Q: What surface does this minibinder cover on its target, a LuxR family transcriptional regulator from Bacteroidota?

The target sequence is MSLNKSASRYMVAIADDHRLVAESLSHLINDIPGFEVILIGSNGKVLLDKLANSPTLPDIAILDINMPEMNGVATARQLSETYPNIRLLALSMNDDETSVIQMIRSGCRGYLLKDCTQSELQRAMTEILERGFYYSDFVTGKLIHTIHKEEKNPDQLVRLTEREMEFLKYAASEMTYKEIANSMKLSERTIDGYREALFEKLQVKSRVGLVLFAIRAGWVKADRT

The starting binder is MIRIVIRLFQEAIEEAVEEGDYDNARAYREARRLQIRVYRARSKREKLRLLRQIRRINFRMYDDLGDEEAFDNVILITIVIEAVERQ

A model of the two together, with the target as the first chain:
């Protein structure tokens, strides 16, 4: 159905187990022109129960990822399955890397820290509603930090042979697999074997994963052309 | 890294076509075309605008088309954006 809102007024739901925070956030959002908080749940289960009984659905739901009883990831997944037209924005008190990735994969289209400013919140909600998603510097930082954390175990053991290491370095370049095979004086079938072996050894699914591994290992720098 | 990403999108196109995933192939073709423009762009501002557009395409492939591997592309493009911002 068309959401033809004459004054661009978006309806907001909040799920947060800290009442003072939820009330402060509600007040903050209601002061933003074009937004109105219509539902507040003290956790994901309460929010879902209220949605089931509500005559009006929100355009966006703001979810605290550390809610009791039903955590933010489970709440986001169920909202995405049951109410696919409600956009989801995650709020967090901290920078838990695993929660950020899981919330995005559960259907959240944005992620902010709870200490965000009113203007950051307005921008995030607006971009999610109008452009479909919002990635902040916080999410970017968590993705980079996740890569650095994997570097904590560079000797984890992945025992690459000298030839596997040579292949990986070529794979993290602009060369085609045919060009790599020629440079290593191997058949393309043998190169396919190296590729499959490295996907398994490095637990990656694609050549992009090989490039990300090479960046983590320090063999390729993202700022080189 | 900008040229490596062009190569990666070309391979994603070829894989999507081989698997009959023509919607994915079309999206990867658009992403590759934009990445070539990133390579040719002369200003930092234009590079960033294009890279953010490429990131949106890959996120939509993940979200709308179920392309789980496109999320790795989102991660890689975010790394490239950050590197360009530091220039």
């Amino acid at each position: 159905m068309s959401l033809n809102k004459s004054a661009s007024r978006y309806m907001v739901a909040i799920a947060d187990d800290h009442r003072l925070v939820a009330e402060s956030l509600s007040h903050l959002i209601n002061d933003i022109p074009g937004f109105e908080v219509i539902l507040i749940g003290s956790n994901g289960k309460v929010l879902l129960d209220k949605l089931a009984n509500s005559p009006t659905l929100p355009d966006i739901a703001i979810l605290d990822i550390n809610m009791p009883e039903m955590n933010g990831v489970a709440t986001a997944r169920q909202l995405s399955e049951t109410y696919p037209n409600i956009r989801l924005l995650a709020l967090s008190m901290n920078d838990d890397e695993t929660s950020v990735i899981q919330m995005i994969r559960s259907g959240c289209r944005g992620y902010l820290l709870k200490d965000c400013t009113q203007s950051e919140l307005q921008r995030a909600m607006t971009e999610i509603l109008e452009r479909g998603f919002y990635y902040s510097d916080f999410v970017t930082g968590k993705l980079i930090h996740t890569i650095h954390k994997e570097e904590k175990n560079p000797d984890q053991l992945v025992r690459l042979t000298e030839r596997e290491m040579e292949f990986l370095k070529y794979a993290a370049s602009e060369m085609t697999y045919k060009e790599i095979a020629n440079s290593m004086k191997l058949s393309e079938r043998t190169i396919d074997g190296y590729r499959e072996a490295l996907f398994e050894k490095l637990q990656v699914k694609s050549r992009v994963g090989l490039v990300l591994f090479a960046i983590r290992a320090g063999w390729v720098k993202a700022d080189r052309t | 890294m900008i040229r490596i990403v062009i190569r990666l999108f070309q391979e994603a196109i070829e894989e999507a076509v081989e698997e009959g995933d023509y919607d994915n192939a079309r999206a990867y073709r658009e992403a590759r075309r934009l990445q070539i423009r990133v390579y040719r762009a002369r200003s930092k501002r234009e590079k960033l605008r294009l890279l953010r557009q490429i990131r949106r395409i890959n996120f939509r492939m993940y979200d709308d088309l179920g392309d789980e591997e496109a999320f790795d592309n989102v991660i890689l493009i975010t790394i490239v954006i950050e590197a360009v911002e530091r220039q």

A: It covers a set of helices and loops where hydrophobic side chains lie among charged ones. All structures and binding outcomes here are computed predictions, with nothing measured. The binder has 87 residues, so any higher residue number belongs to the target. Each mutant is compared with the parent, meaning the best design so far.

Q: Would you expect M1Q to loosen this binder's hold on the target?

A: Yes, the predicted hold loosens. In the parent, M1 lies in a loop against target V211, I215 and A222. The mutant cannot be placed reliably, but a polar amide probably suits that greasy patch less well.

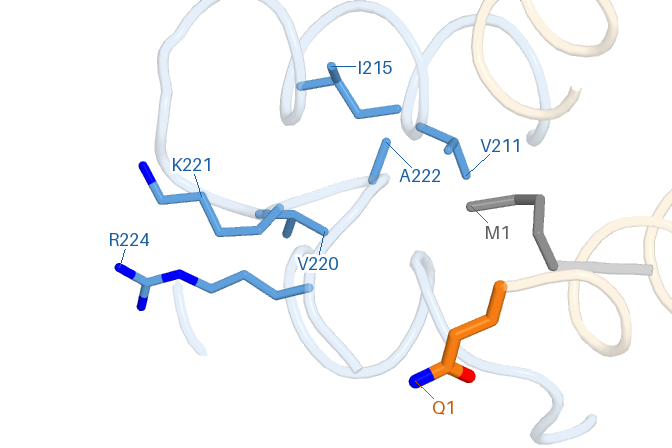
M1Q near target V211, I215 and A222, with the old side chain gray, the new one orange and target residues blue. The close-ups each come from a single predicted structure, whose polar contacts are dashed; the text follows the consensus of the predictions, so the two can differ.

Q: What happens to binding if we go with M1R?

A: Predicted binding gets far weaker. The new contacts are uncertain, though arginine would bring a charge to the same nonpolar patch, where shedding its water is likely costly.

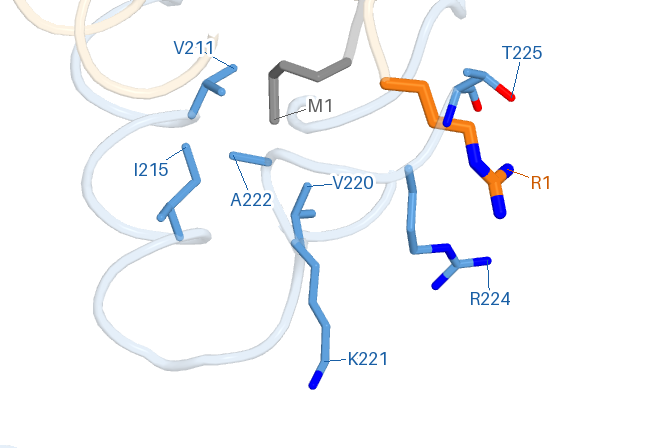
M1R laid onto the parent's pose, beside target V211, I215 and A222.

Q: Would you expect E11Y+F59V to destabilise the complex?

A: Yes, the complex is likely destabilised. E11 in helix 1 forms a salt bridge with target R207, while F59 in helix 3 meets I104, R109, F133 and Y135. No dependable arrangement emerges for the mutant, and the lost charge, the lost ring or both could be responsible.

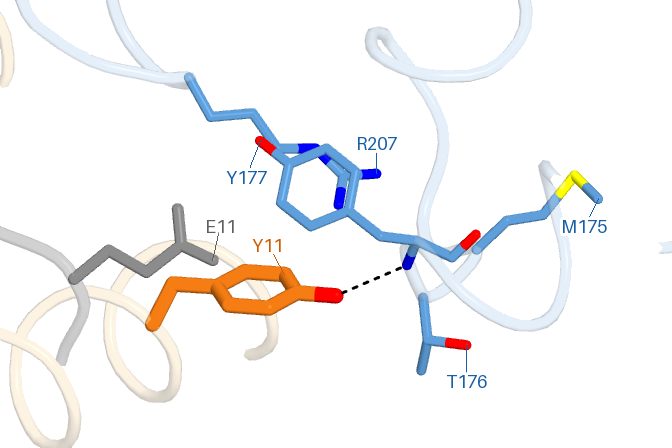
E11Y with target Y177 and R207.

Q: Can you tell me whether R56F+D72P improves or worsens binding?

A: It greatly worsens predicted binding. The parent's R56 touches target F133, and D72 touches L212; the mutant's placement is unresolved. Proline may disrupt helix 4, since it lacks a backbone hydrogen-bond donor, but its effect cannot be separated from that of R56F.

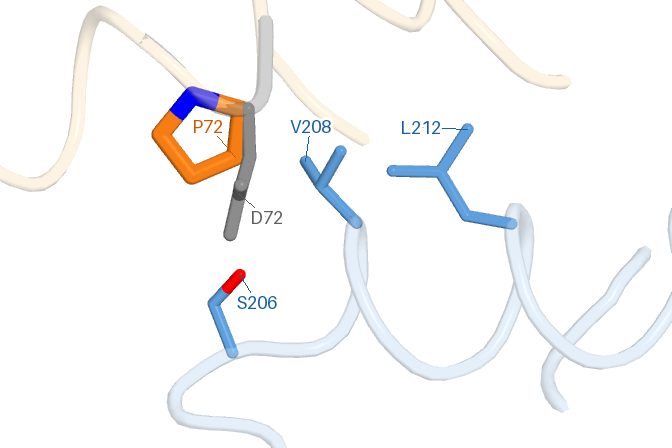
D72P laid onto the parent's pose, near target S206, V208 and L212.

Q: Does M1H+R7Q favour binding or disfavour it?

A: The prediction strongly disfavours it. Histidine replaces the flexible, oily M1 with a polar ring, and glutamine removes the charge of R7, which rests against target E174 from helix 1. Either could hurt, and there is no trustworthy structure to consult.

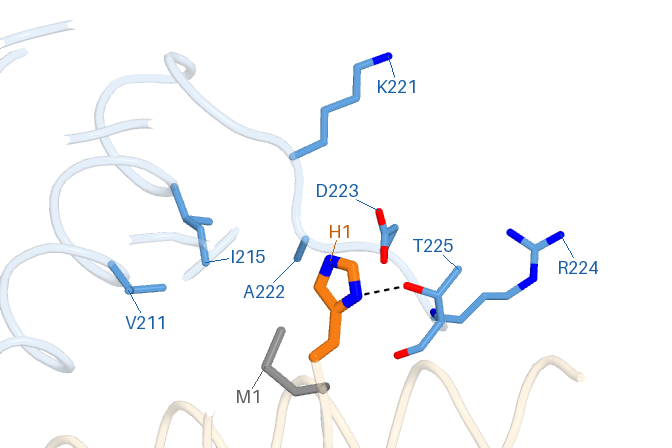
M1H beside target V211, I215 and A222.

Q: Would you expect I75W+A83I to loosen the hold?

A: Yes, the modelled hold loosens greatly. In helix 4, I75 sits against target L212, and A83 against A222 and D223. Both replacements are bulkier, so crowding is plausible, although how this mutant would sit is unclear.

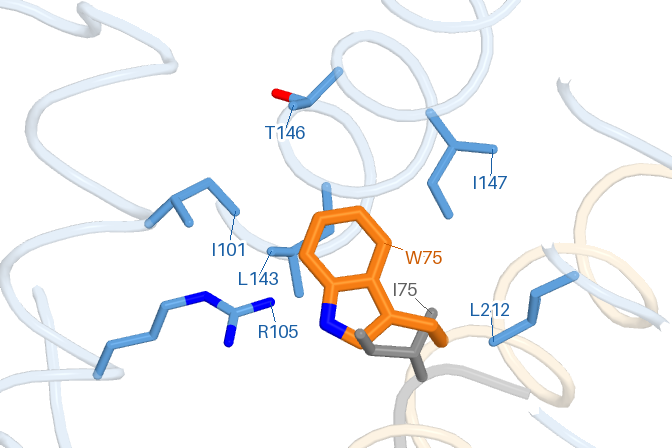
I75W among target L143, I147 and L212.

Q: What happens to binding with R3Y?

A: It is predicted to weaken. R3 in helix 1 makes a salt bridge with target E174. Tyrosine's contacts are uncertain, but it cannot supply that charge pairing, which may explain the loss. The starting design remains the parent.

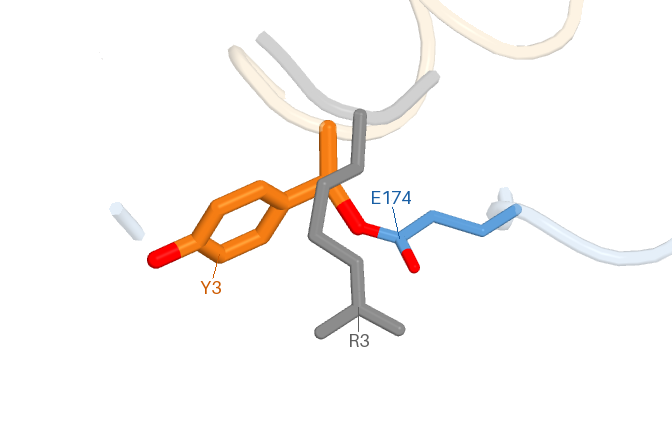
R3Y next to target E174.

Q: Would you expect D63F to destabilise the complex?

A: No, the complex is likely stabilised by a large margin, and this mutant becomes the parent. D63 in helix 3 forms a salt bridge with target R109, whereas F63 spreads across G107, C108, R109 and Y135. Binder D64 takes over the bridge, and I4 gains contact with target V211. The ring seems to add packing while its neighbour preserves the charge pairing.

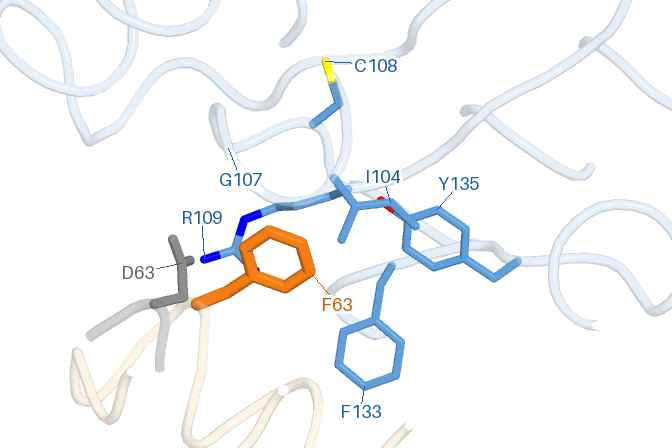
D63F with target G107, C108, R109 and Y135.

Q: Does R56W+F59V improve or worsen binding?

A: It worsens predicted binding sharply. W56 keeps contact with target F133 and removes a positive charge near R131. However, F59 touches both F133 and Y135 in this parent, while V59 reaches only F133. Lost aromatic packing is a plausible cause, though tryptophan's bulk may contribute.

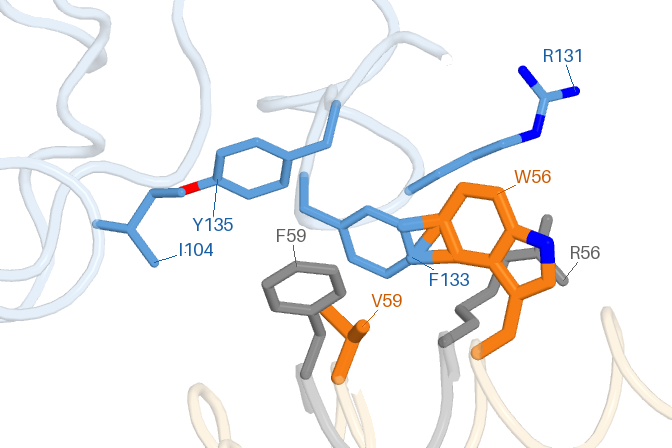
R56W+F59V near target R131, F133 and Y135.

Q: Does I4K favour binding or disfavour it?

A: It heavily disfavours it in the model. I4 in helix 1 lies against target S173 and V211. Lysine keeps S173 but trades V211 for E174. Although binder R7 gains a salt bridge with target E179, the hydrophobic contact appears to be worth more.

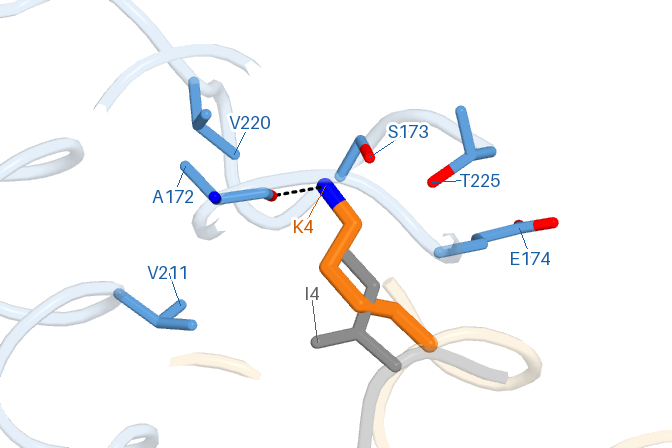
I4K beside target S173, E174 and V211.

Q: Would you expect F63E to loosen the hold?

A: Yes, the expected hold is much looser. Glutamate pairs with target R109 but gives up G107, C108 and Y135. Binder D64 loses its own bridge, I4 leaves target V211, and binder F71 leaves I104. As with the original aspartate, an acid here seems a poor substitute for a broad ring.

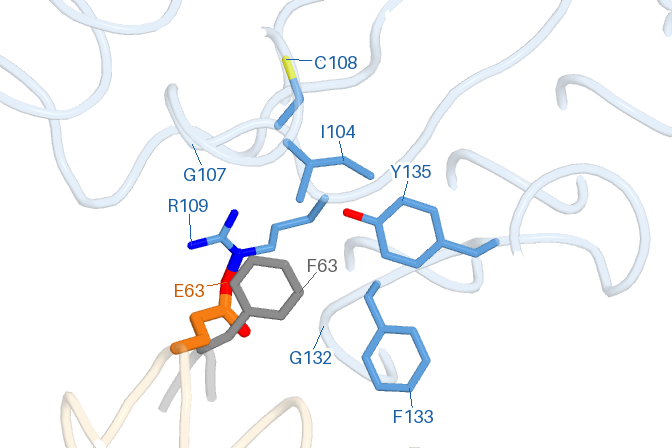
F63E with target C108, R109 and Y135.

Q: What happens if we go with R56D?

A: Predicted binding improves, and the edit is carried forward. R56 in helix 3 places its positive charge close to target R131. Aspartate still touches F133 and probably relieves that repulsion. Binder F63 also gains contact with F133.

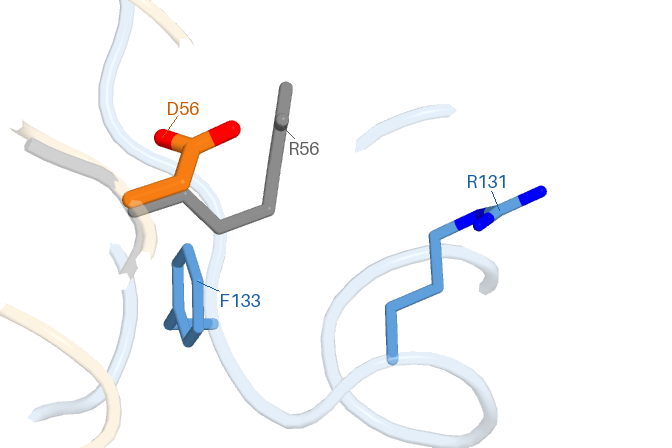
R56D beside target R131 and F133.

Q: Would D72W destabilise the complex?

A: No, stability likely stays about the same, so the parent keeps D72. Both side chains rest on target L212 from helix 4, and the mutant adds a salt bridge between binder E68 and target R105. There appears to be room for a large ring, but little reward.

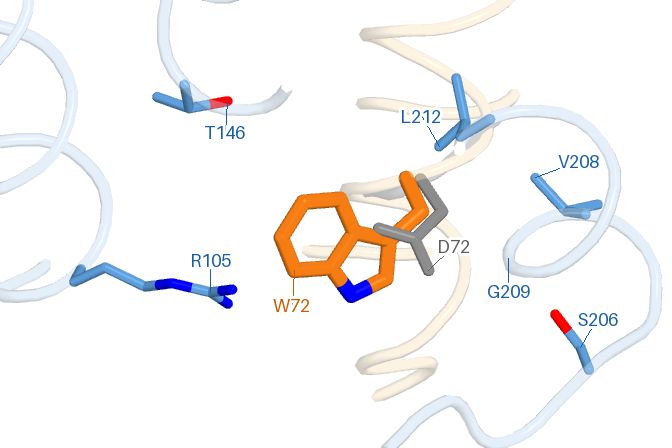
D72W near target R105, V208 and L212.

Q: Can you tell me whether K47T+F59M improves or worsens binding?

A: It worsens it, by prediction. K47 in helix 3 only grazes target T225, and threonine makes no lasting contact. M59 retains F133 and Y135 but loses T140. Binder R52 and R55 also lose their salt bridges to D137, and M1 its backbone hydrogen bond to R224. Some new packing elsewhere apparently fails to compensate, and neither edit can be blamed alone.

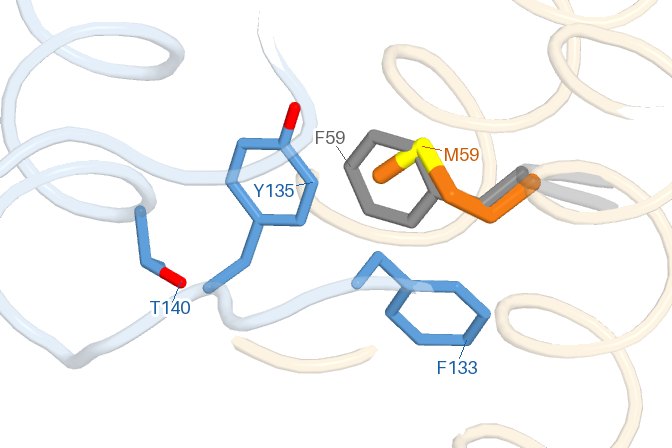
F59M with target F133, Y135 and T140.

Q: Does E69I+F71L favour binding or disfavour it?

A: It favours modelled binding, and both edits join the parent. In helix 4, position 69 shifts from target K205 to S206, while L71 keeps I101 and I104 but releases R105 and L143. Binder F63 gains I104, and D72 gains V208. The smaller leucine may let its neighbours settle closer, but the credit belongs to the pair.

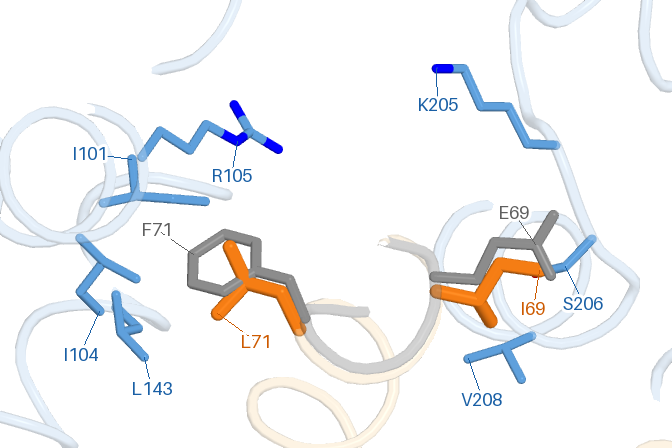
E69I+F71L among target I101, I104, K205 and S206.

Q: Would you expect D56V to loosen the hold?

A: No, the predicted hold is essentially unchanged, and D56 stays. Valine touches target F133 just as aspartate does. This suggests that R56D helps mainly by removing arginine, with no particular need for a negative charge.

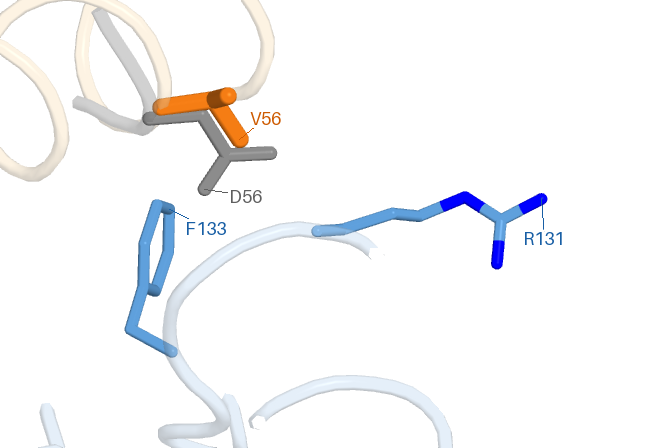
D56V beside target R131 and F133.

Q: Which design comes out best overall?

A: The one carrying R56D+D63F+E69I+F71L. It is predicted to bind far better than the start, and its interface is modelled with confidence.

Its sequence is MIRIVIRLFQEAIEEAVEEGDYDNARAYREARRLQIRVYRARSKREKLRLLRQIRDINFRMYFDLGDEIALDNVILITIVIEAVERQ

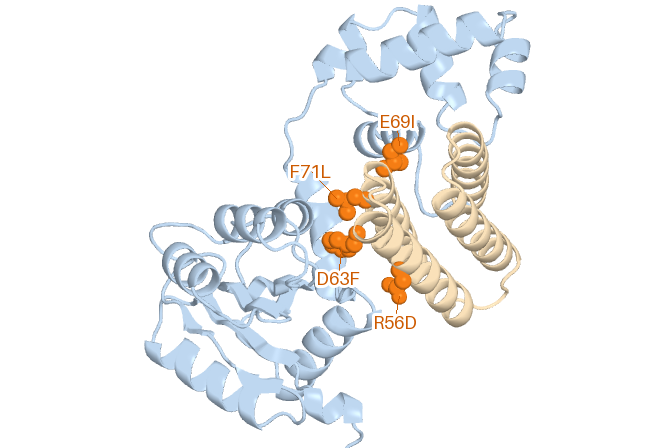
The whole final complex, with the target pale blue, the binder pale orange and the side chains that differ from the start as orange spheres.

Q: So what does this target want from a binder?

A: The predictions favour hydrophobic packing bordered by matched charges. At the binder's N-terminal end, that means nonpolar M1, I4 and L8 around target V211, with R3 pairing with target E174 and E11 with R207.

In helix 3, they favour phenylalanine at 63, the largest single gain, and probably at 59, although that position changes only alongside other edits. Both rings lie against target F133 and Y135. Binder D64 pairs with target R109, R52 and R55 pair with D137, and aspartate or valine serves at 56.

In helix 4, they favour I69 and L71 together, with I75 and L76 against target L212. Position 72 accepts either aspartate or tryptophan.

They argue against polar or charged replacements at 1, lysine at 4, tyrosine in place of R3, arginine at 56 and an acid at 63. Proline at 72 and added bulk at 75 and 83 also look best avoided, though that evidence comes only from paired edits.